Tuning a nanobody against Peptidase M15

The target is Peptidase M15 from Actinomycetes, possibly just one domain of it: MAGDQFLNATLEVKRKFIRRKAGEMGLTVTSEYRNDPNSFHGKNRAIDVAGAPAAMARFFRAFEPLAREKKGVRELFYDPVGAWDNFQRIPPVGGHSDHVHIAFDPPPTSS

The starting binder is a 120-residue nanobody: QVQLQESGGGLVQAGGSLRLSCAASGSLDGVRAMGWYRQAPGKQRELVAAILSDGRTDYANSVKGRFTISRDNAANTVYLQMNSLKPEDTAVYYCNVYKRVREYLSKLYWGQGTQVTVSS

Co-folded model of the target and the binder:
């Protein structure tokens, strides 16, 4: 899915795409919604995936352009490889050594 | 704003133990993770241990089974219990807080560090 297609997709289309990419890489979805008001999982706008370290790294790198280029990926965390928050690279945030965390935005409103 | 102050570092013989403390002040609403990082001379800062807002903990492979992170919410303090210390654990240890400050903005906060030196 091209970056603008992802950016403009509904939240459910984004979830389906993320789940599909995870499956293609042999990863398992381990979390979506959680009752956590300080996390995008609490807004049902985040997905955690887990599997082999090489597959998790590949998943992280596949979504990295969307985080860097402001194309709908708000957070992207995998401690061994890196972290992106609010379209900027940050140090690894901890707690993400055994999974990749991806948070995503609703499509922008047209005006 | 969050301010962090580490304490508990020092010199210890291999096999010994230390307990690091990190006192946090300022607003702690929106904390997503707290953790300990370390930096040895000539090396990059690395994550040692983290505790997430949901209570999960995570550790670097090199410290699993020897180090324990914990949090005392009443005292706004995070601890790192370091057992079975090795010379390769020698580093400056930094406390870190990652918290949401606005709906779409989180910030990292760092302490100034505390030196841990493990002699052989």
């Amino acid at each position: 899915m091209a970056g603008d297609q992802f950016l403009n997709a509904t939240l459910e289309v984004k979830r389906k795409f993320i789940r599909r990419k995870a499956g293609e890489m042999g990863l398992t979805v381990t979390s979506e919604y959680r009752n956590d008001p300080n996390s995008f999982h609490g807004k049902n706008r985040a997905i955690d995936v887990a599997g082999a370290p090489a597959a998790m790294a590949r998943f992280f790198r596949a979504f990295e352009p969307l985080a860097r280029e402001k194309k709908g990926v708000r957070e992207l965390f995998y401690d061994p490889v890196g972290a992106w928050d609010n379209f900027q690279r940050i140090p690894p945030v901890g707690g993400h050594s055994d999974h990749v965390h991806i948070a995503f935005d609703p499509p922008p409103t047209s005006s | 704003q969050v301010q962090l102050q580490e304490s508990g570092g020092g010199l210890v013989q291999a096999g010994g133990s230390l307990r690091l403390s990190c006192a946090a002040s300022g607003s702690l609403d929106g904390v997503r993770a707290m953790g300990w990082y370390r930096q040895a001379p000539g090396k990059q800062r690395e994550l040692v241990a983290a505790i997430l807002s949901d209570g999960r903990t995570d550790y670097a492979n090199s410290v699993k089974g020897r180090f324990t992170i914990s949090r005392d919410n009443a005292a706004n303090t995070v601890y790192l219990q370091m057992n079975s210390l090795k010379p390769e654990d020698t580093a400056v240890y930094y406390c870190n807080v990652y918290k949401r400050v606005r709906e779409y903005l989180s910030k990292l906060y760092w302490g100034q560090g505390t030196q841990v030196t493990v002699s052989s």

The site combines helical residues (F40, K43), strand residues (R74, E75, F77, D85) and several loops, including a stretch from I90 to G95 that is rich in proline and glycine. The binder's CDR1 sits by the target's N38 and E75, CDR2 lies along G94 and G95, and CDR3 reaches from F40 to P91. Numbering runs sequentially along each chain rather than following an antibody scheme.

All the structures and binding changes here are computed, not measured. Each mutant is built on the best design so far and compared with it. Substitutions always refer to the binder.

1. The first mutant combines G30T in CDR1 with S53K and R56Y in CDR2. G30 grazes the target's N38, S53 hydrogen bonds to its D36, and R56 sits near its like-charged R34. The prediction flags the trio as probably far looser than the starting design. No reliable binding arrangement emerges. Losing the serine's short hydrogen bond could matter, but the three effects cannot be separated.

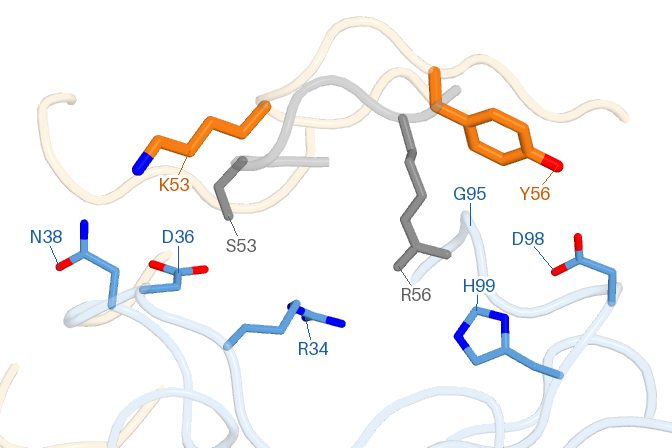
R56Y and S53K near the target's R34, D36 and N38, with old side chains in gray, new ones in orange and target residues in blue. Throughout, dashed lines are the polar contacts of just the one model drawn; some don't hold up in repeat predictions, and the text doesn't count them.

2. Next come A50L and L105D. A50 rests against the target's G94, and L105 brushes its N86. Once both are in place, the binder is predicted to bind much more loosely, and the model cannot place it with confidence. Leucine may be too large for a spot so close to the target's backbone, though the new charge at 105 could also be responsible.

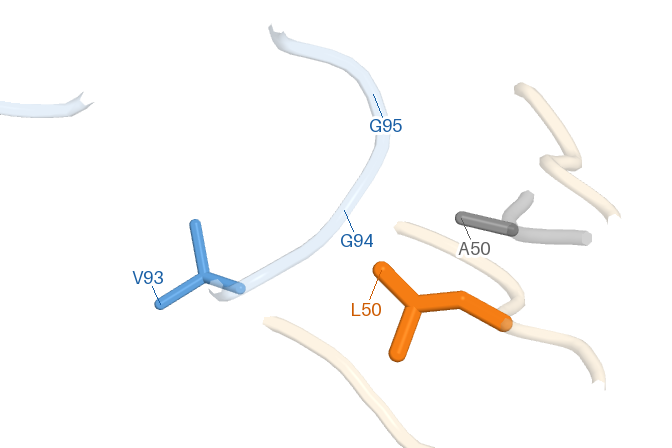
A50L beside the target's V93, G94 and G95.

3. This mutant carries R32K, L52F and Y104D. R32 forms a salt bridge with the target's E75 and both touches and hydrogen bonds to N38. L52 lies against target G95, while Y104 contacts F40 and R74 and makes a backbone hydrogen bond to N86. The predicted outcome is a loss. With three contacting residues changed and no dependable structure, the cause stays open.

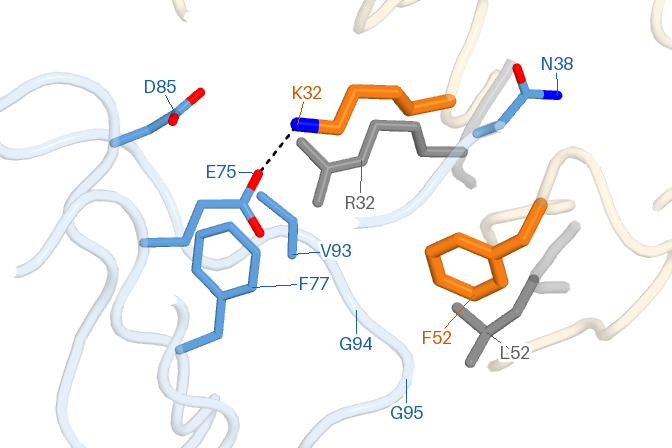
R32K and L52F, with target residues including N38, E75, G94 and G95.

4. Y104D now appears with T57L and K107E. Y104 lies against the target's F40 and R74, whereas T57 and K107 make no lasting contact. Computationally, this mutant binds more favorably, and it becomes the best design so far. D104 only grazes target R74 and N86, and L57 and E107 make no lasting contact either. Elsewhere, R100 gains a salt bridge to target E75, R56 gains a hydrogen bond to G95, L52 shifts from G95 to G94, and D58 loses a hydrogen bond to S97. Added negative charge may suit the target's nearby basic residues, but no single substitution can claim the gain.

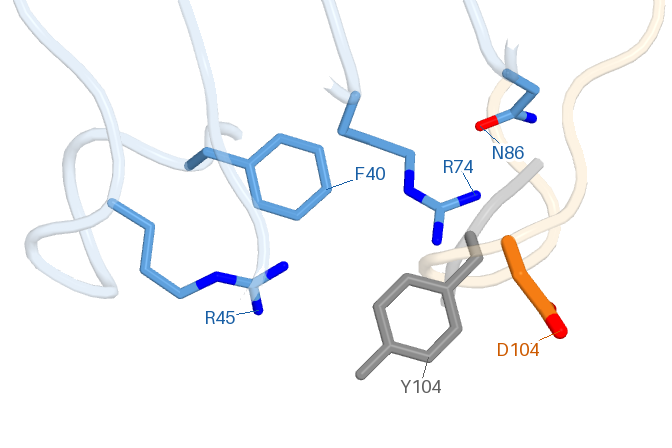
Y104D among the target's F40, R45, R74 and N86.

5. R32K is paired with L105V. R32 holds its salt bridge to the target's E75, and L105 lightly touches its N86. Where these two are made, predicted affinity climbs, and both are carried forward. K32 keeps the bridge and V105 still brushes N86. D104, however, now sits against target F40 and forms salt bridges with K43 and R45, while R100 gives up F40, E75 and D85. The pair may let CDR3 settle with its aspartate facing positive charge. Since R32K and Y104D are both tolerated here, L52F becomes the main suspect in mutant 3.

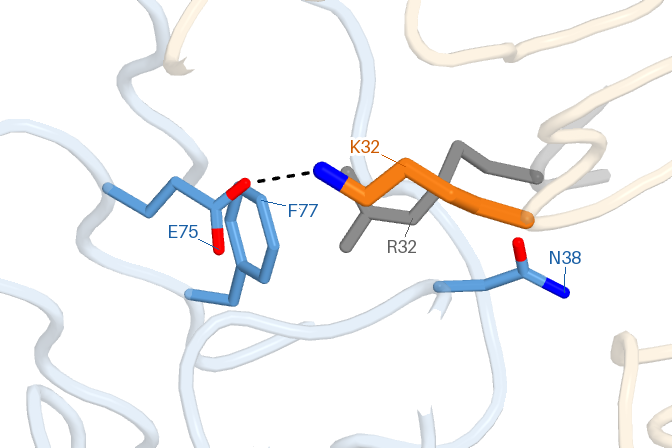
R32K next to the target's N38, E75 and F77.

6. The substitutions are G30H, S53Q and S106L. G30 and S53 both skim the target's N38, and the backbone of S106 hydrogen bonds to its N86. The model flags this set as probably far looser than the best design so far. The binder docks differently, with L106 against target F77 and V93, and H30 and Q53 out of steady contact. All three side chains grow, so the earlier arrangement may lack room for one or more of them.

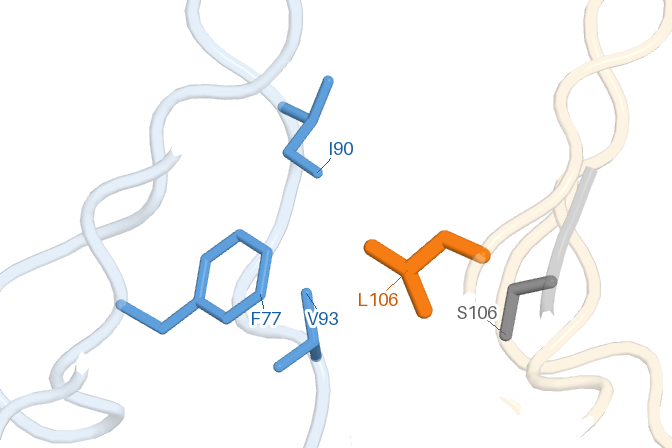
S106L with the target's F77, I90 and V93, shown with the two binders superimposed.

7. R56K alters a CDR2 residue that by now only brushes the target's G95. Once lysine is in place, the binder is expected to bind about as before, and R56 stays. K56 makes no lasting contact, which suggests that the arginine's light touch contributes little.

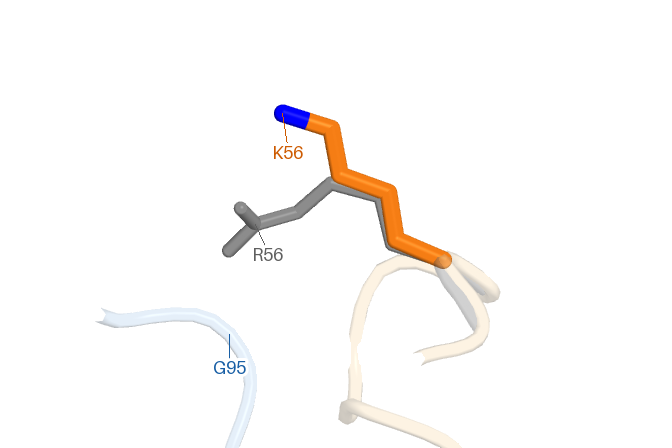
R56K near the target's G95.

8. D29F and A33S in CDR1 accompany D104E. D29 has no steady partner and A33 grazes the target's V93. D104 contacts target F40 and bridges to K43 and R45, close to the target's like-charged D105. The predicted outcome is a large loss, with no trustworthy docking. Glutamate keeps the charge, but its extra length may misplace it. Either CDR1 change could equally be at fault.

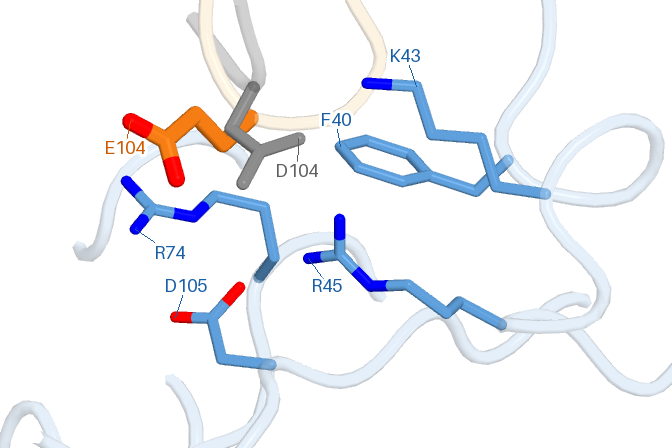
D104E among the target's F40, K43, R45, R74 and D105, with the mutant overlaid on the earlier complex.

9. Y98I is tested alone. This CDR3 tyrosine nestles against the target's F77, D85 and V93 and hydrogen bonds to D85. Computationally, the mutant binds far less favorably and finds no convincing position. Isoleucine is hydrophobic too, but has neither the flat ring nor the hydroxyl. The site probably needs one or both.

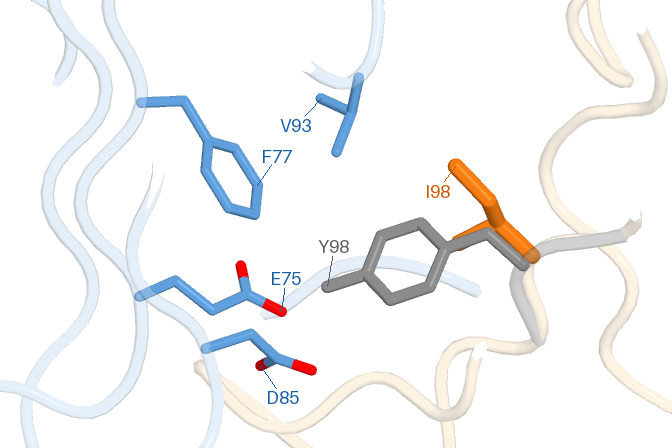
Y98I with the target's E75, F77, D85 and V93, with the mutant overlaid on the earlier complex.

10. D58N removes a charge from CDR2. D58 lies against the target's G94 and G95 and hydrogen bonds to the G95 backbone, but also sits near the target's acidic D79. Where this substitution is made, predicted affinity drops sharply, and the docking becomes uncertain. Relieving a possible repulsion is not enough. Asparagine is almost the same size, so the likely difference is the carboxylate, a stronger hydrogen bond acceptor than an amide.

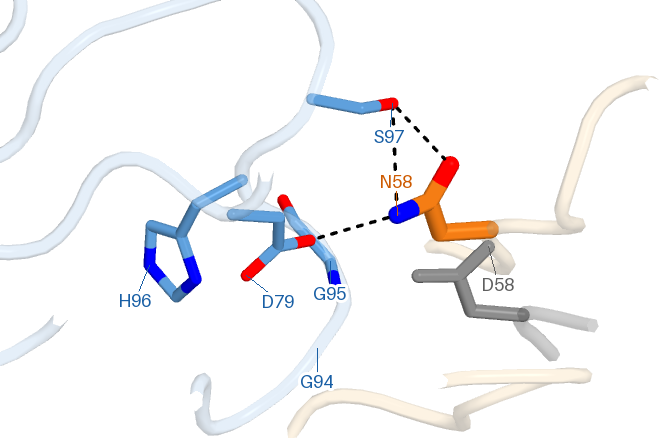
D58N near the target's D79 and its G94 to S97 stretch.

11. L108M changes a CDR3 residue that rests on the target's I90. The prediction flags it as probably tighter, and it joins the best design so far. M108 touches both I90 and P91, although D58 loses its close fit against target G94 and G95. Methionine's long, flexible, unbranched side chain plausibly follows this nonpolar surface better than leucine does.

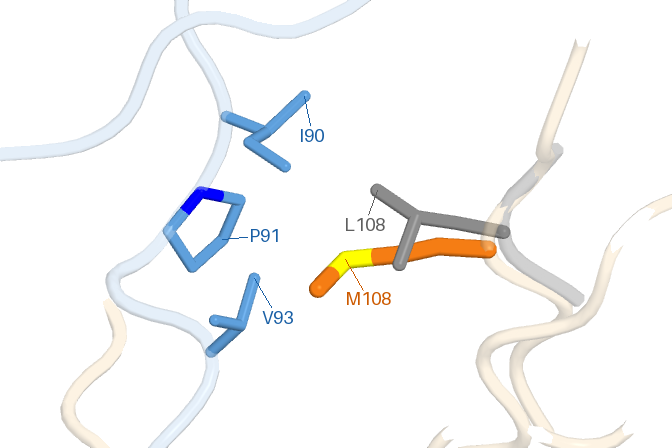
L108M beside the target's I90, P91 and V93.

12. This mutant combines R56K, D104Y and M108L. R56 skims the target's G95, D104 contacts F40 and bridges to K43 and R45, and M108 covers I90 and P91. Once all three are in, the binder is predicted to bind much more loosely. Y104 lies against target F40, R45 and R74 but cannot form the salt bridges, and L108 reaches only I90. K56 has no steady partner, R100 loses its hydrogen bond to target N38, and D58 regains its fit against G95. R56K made little difference alone, so the two reversions are the likelier causes.

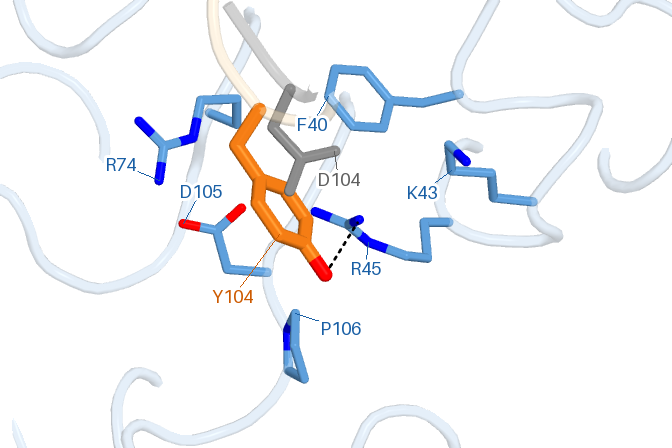
D104Y among target residues including F40, K43, R45 and R74.

13. D58L comes with M108W. D58 hydrogen bonds to the backbone of the target's G95, and M108 spans its I90 and P91. The modelled outcome is a large loss, and no reliable complex forms. Leucine cannot make that hydrogen bond, which fits the D58N result. Tryptophan may also be too bulky, but its effect is not isolated.

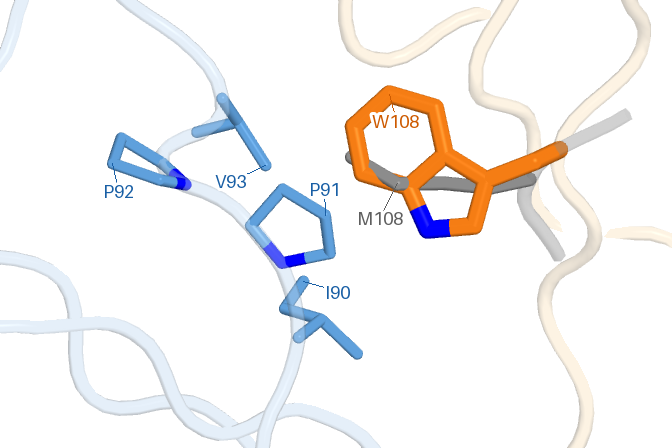
M108W by the target's I90, P91, P92 and V93.

14. S106T adds a methyl group to the serine whose backbone hydrogen bonds to the target's N86. Computationally, the mutant binds far less favorably. Yet T106 keeps that bond and adds one to target D85, so the contacts do not explain the result. A branched side chain might crowd the site or strain CDR3.

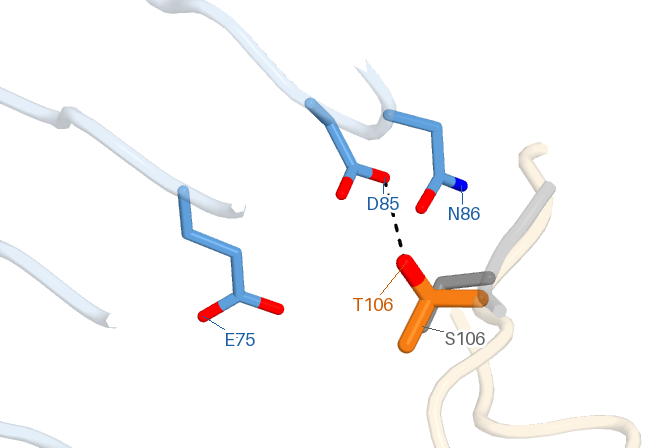
S106T with the target's E75, D85 and N86.

15. V105K and S106N change neighbors that both meet the target's N86, V105 glancingly and S106 through its backbone. Where both are made, predicted affinity falls steeply. K105 still brushes N86, and N106 keeps the backbone bond while adding hydrogen bonds to target E75 and D85. Meanwhile R100 loses its bond to target N38 and ends up near the like-charged K43. That disturbance may outweigh the new bonds.

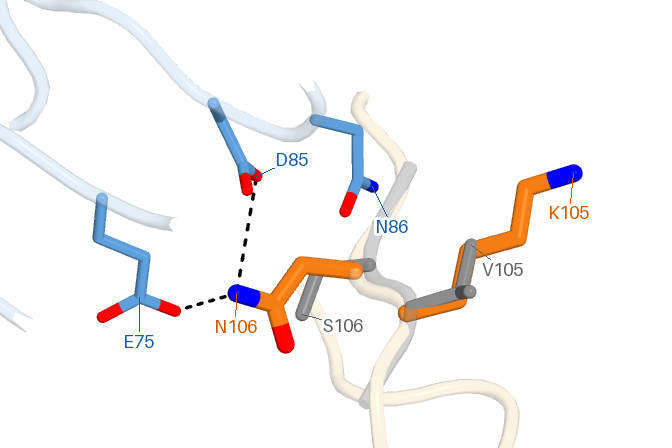
S106N and V105K near the target's E75, D85 and N86.

16. V105T and S106Y alter the same pair beside the target's N86. The model flags this mutant as probably far looser and cannot settle on a placement. Threonine is close to valine in shape, so the much larger tyrosine is the more natural suspect, though neither is tested alone.

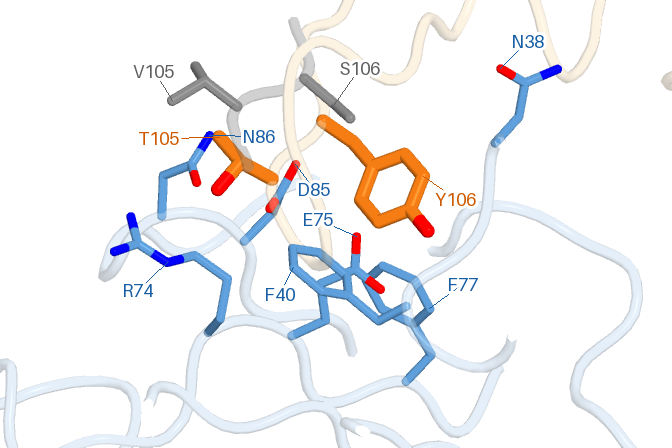
S106Y and V105T with target residues including E75, F77, D85 and N86, with the mutant overlaid on the earlier complex.

17. D58Y and S106P replace residues that hydrogen bond to the target's G95 and N86, respectively. Once they are in place, the binder is expected to bind much more loosely. It shifts to another orientation, with Y58 against target P91 and P92, and P106 against D85 while still bonded to N86 through its backbone. Losing the carboxylate at 58 and stiffening CDR3 could each contribute.

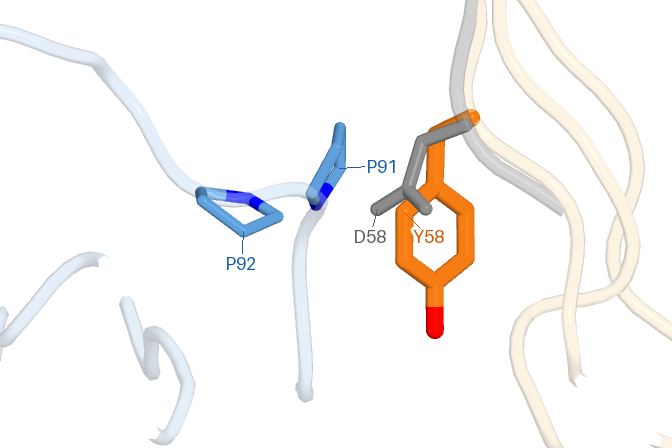
D58Y with the target's P91 and P92, shown with the two binders superimposed.

18. M108F puts an aromatic ring where methionine covers the target's I90 and P91. The predicted outcome is a large loss. F108 keeps I90 but trades P91 for V93, and D58 settles back against target G94 and G95. A rigid ring probably cannot follow the surface as methionine does, and leucine also misses P91 in these later designs.

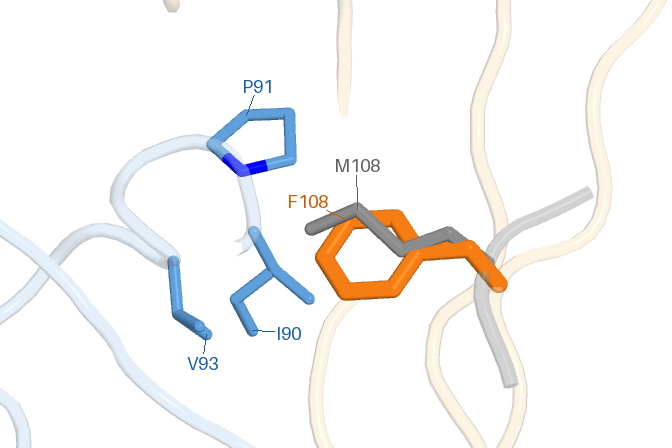
M108F beside the target's I90, P91 and V93.

The best design overall is mutant 11, which carries R32K, T57L, Y104D, L105V, K107E and L108M. It is predicted to bind far better than the starting design, with a confidently modelled interface.

Its sequence is: QVQLQESGGGLVQAGGSLRLSCAASGSLDGVKAMGWYRQAPGKQRELVAAILSDGRLDYANSVKGRFTISRDNAANTVYLQMNSLKPEDTAVYYCNVYKRVREDVSEMYWGQGTQVTVSS

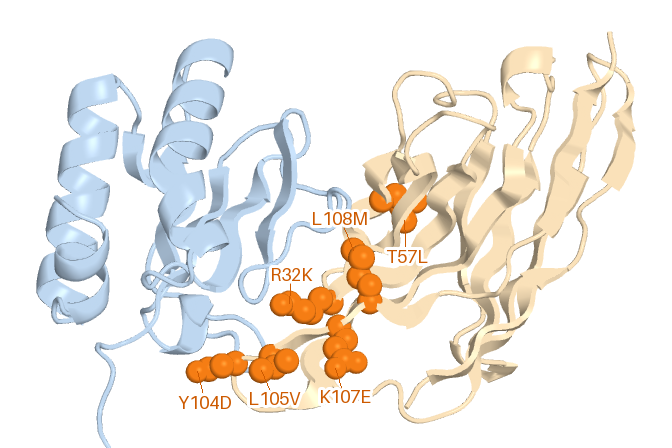
The final complex, with the target in pale blue, the binder in pale orange and side chains that differ from the start as orange spheres.

So what does this target want? The predictions favor tyrosine at binder position 98, fitted against the target's F77, I90 and V93 and hydrogen bonded to D85. They favor aspartate at 58 for the target's G95 backbone, flexible methionine at 108 across I90 and P91, and a small serine at 106, whose backbone bonds to N86. Each is supported by a single-substitution comparison.

Around these, the predictions favor complementary charges: lysine at 32 for the target's E75, and aspartate at 104 for its K43 and R45. That evidence is less direct, because those positions only change alongside others. The binder's E103 also pairs with target K43, R100 bonds to N38, and framework residues Y37 and W110 rest on P91, though none of these four is varied.

The models argue against removing the ring and hydroxyl at 98, neutralizing 58, enlarging 106 or putting an aromatic side chain at 108. More tentatively, they disfavor extra bulk at 50 and 52, against the target's glycines. Even an added hydrogen bond or a conservative swap can accompany a large predicted loss here, so the fit of the whole loop seems to matter more than any one new contact.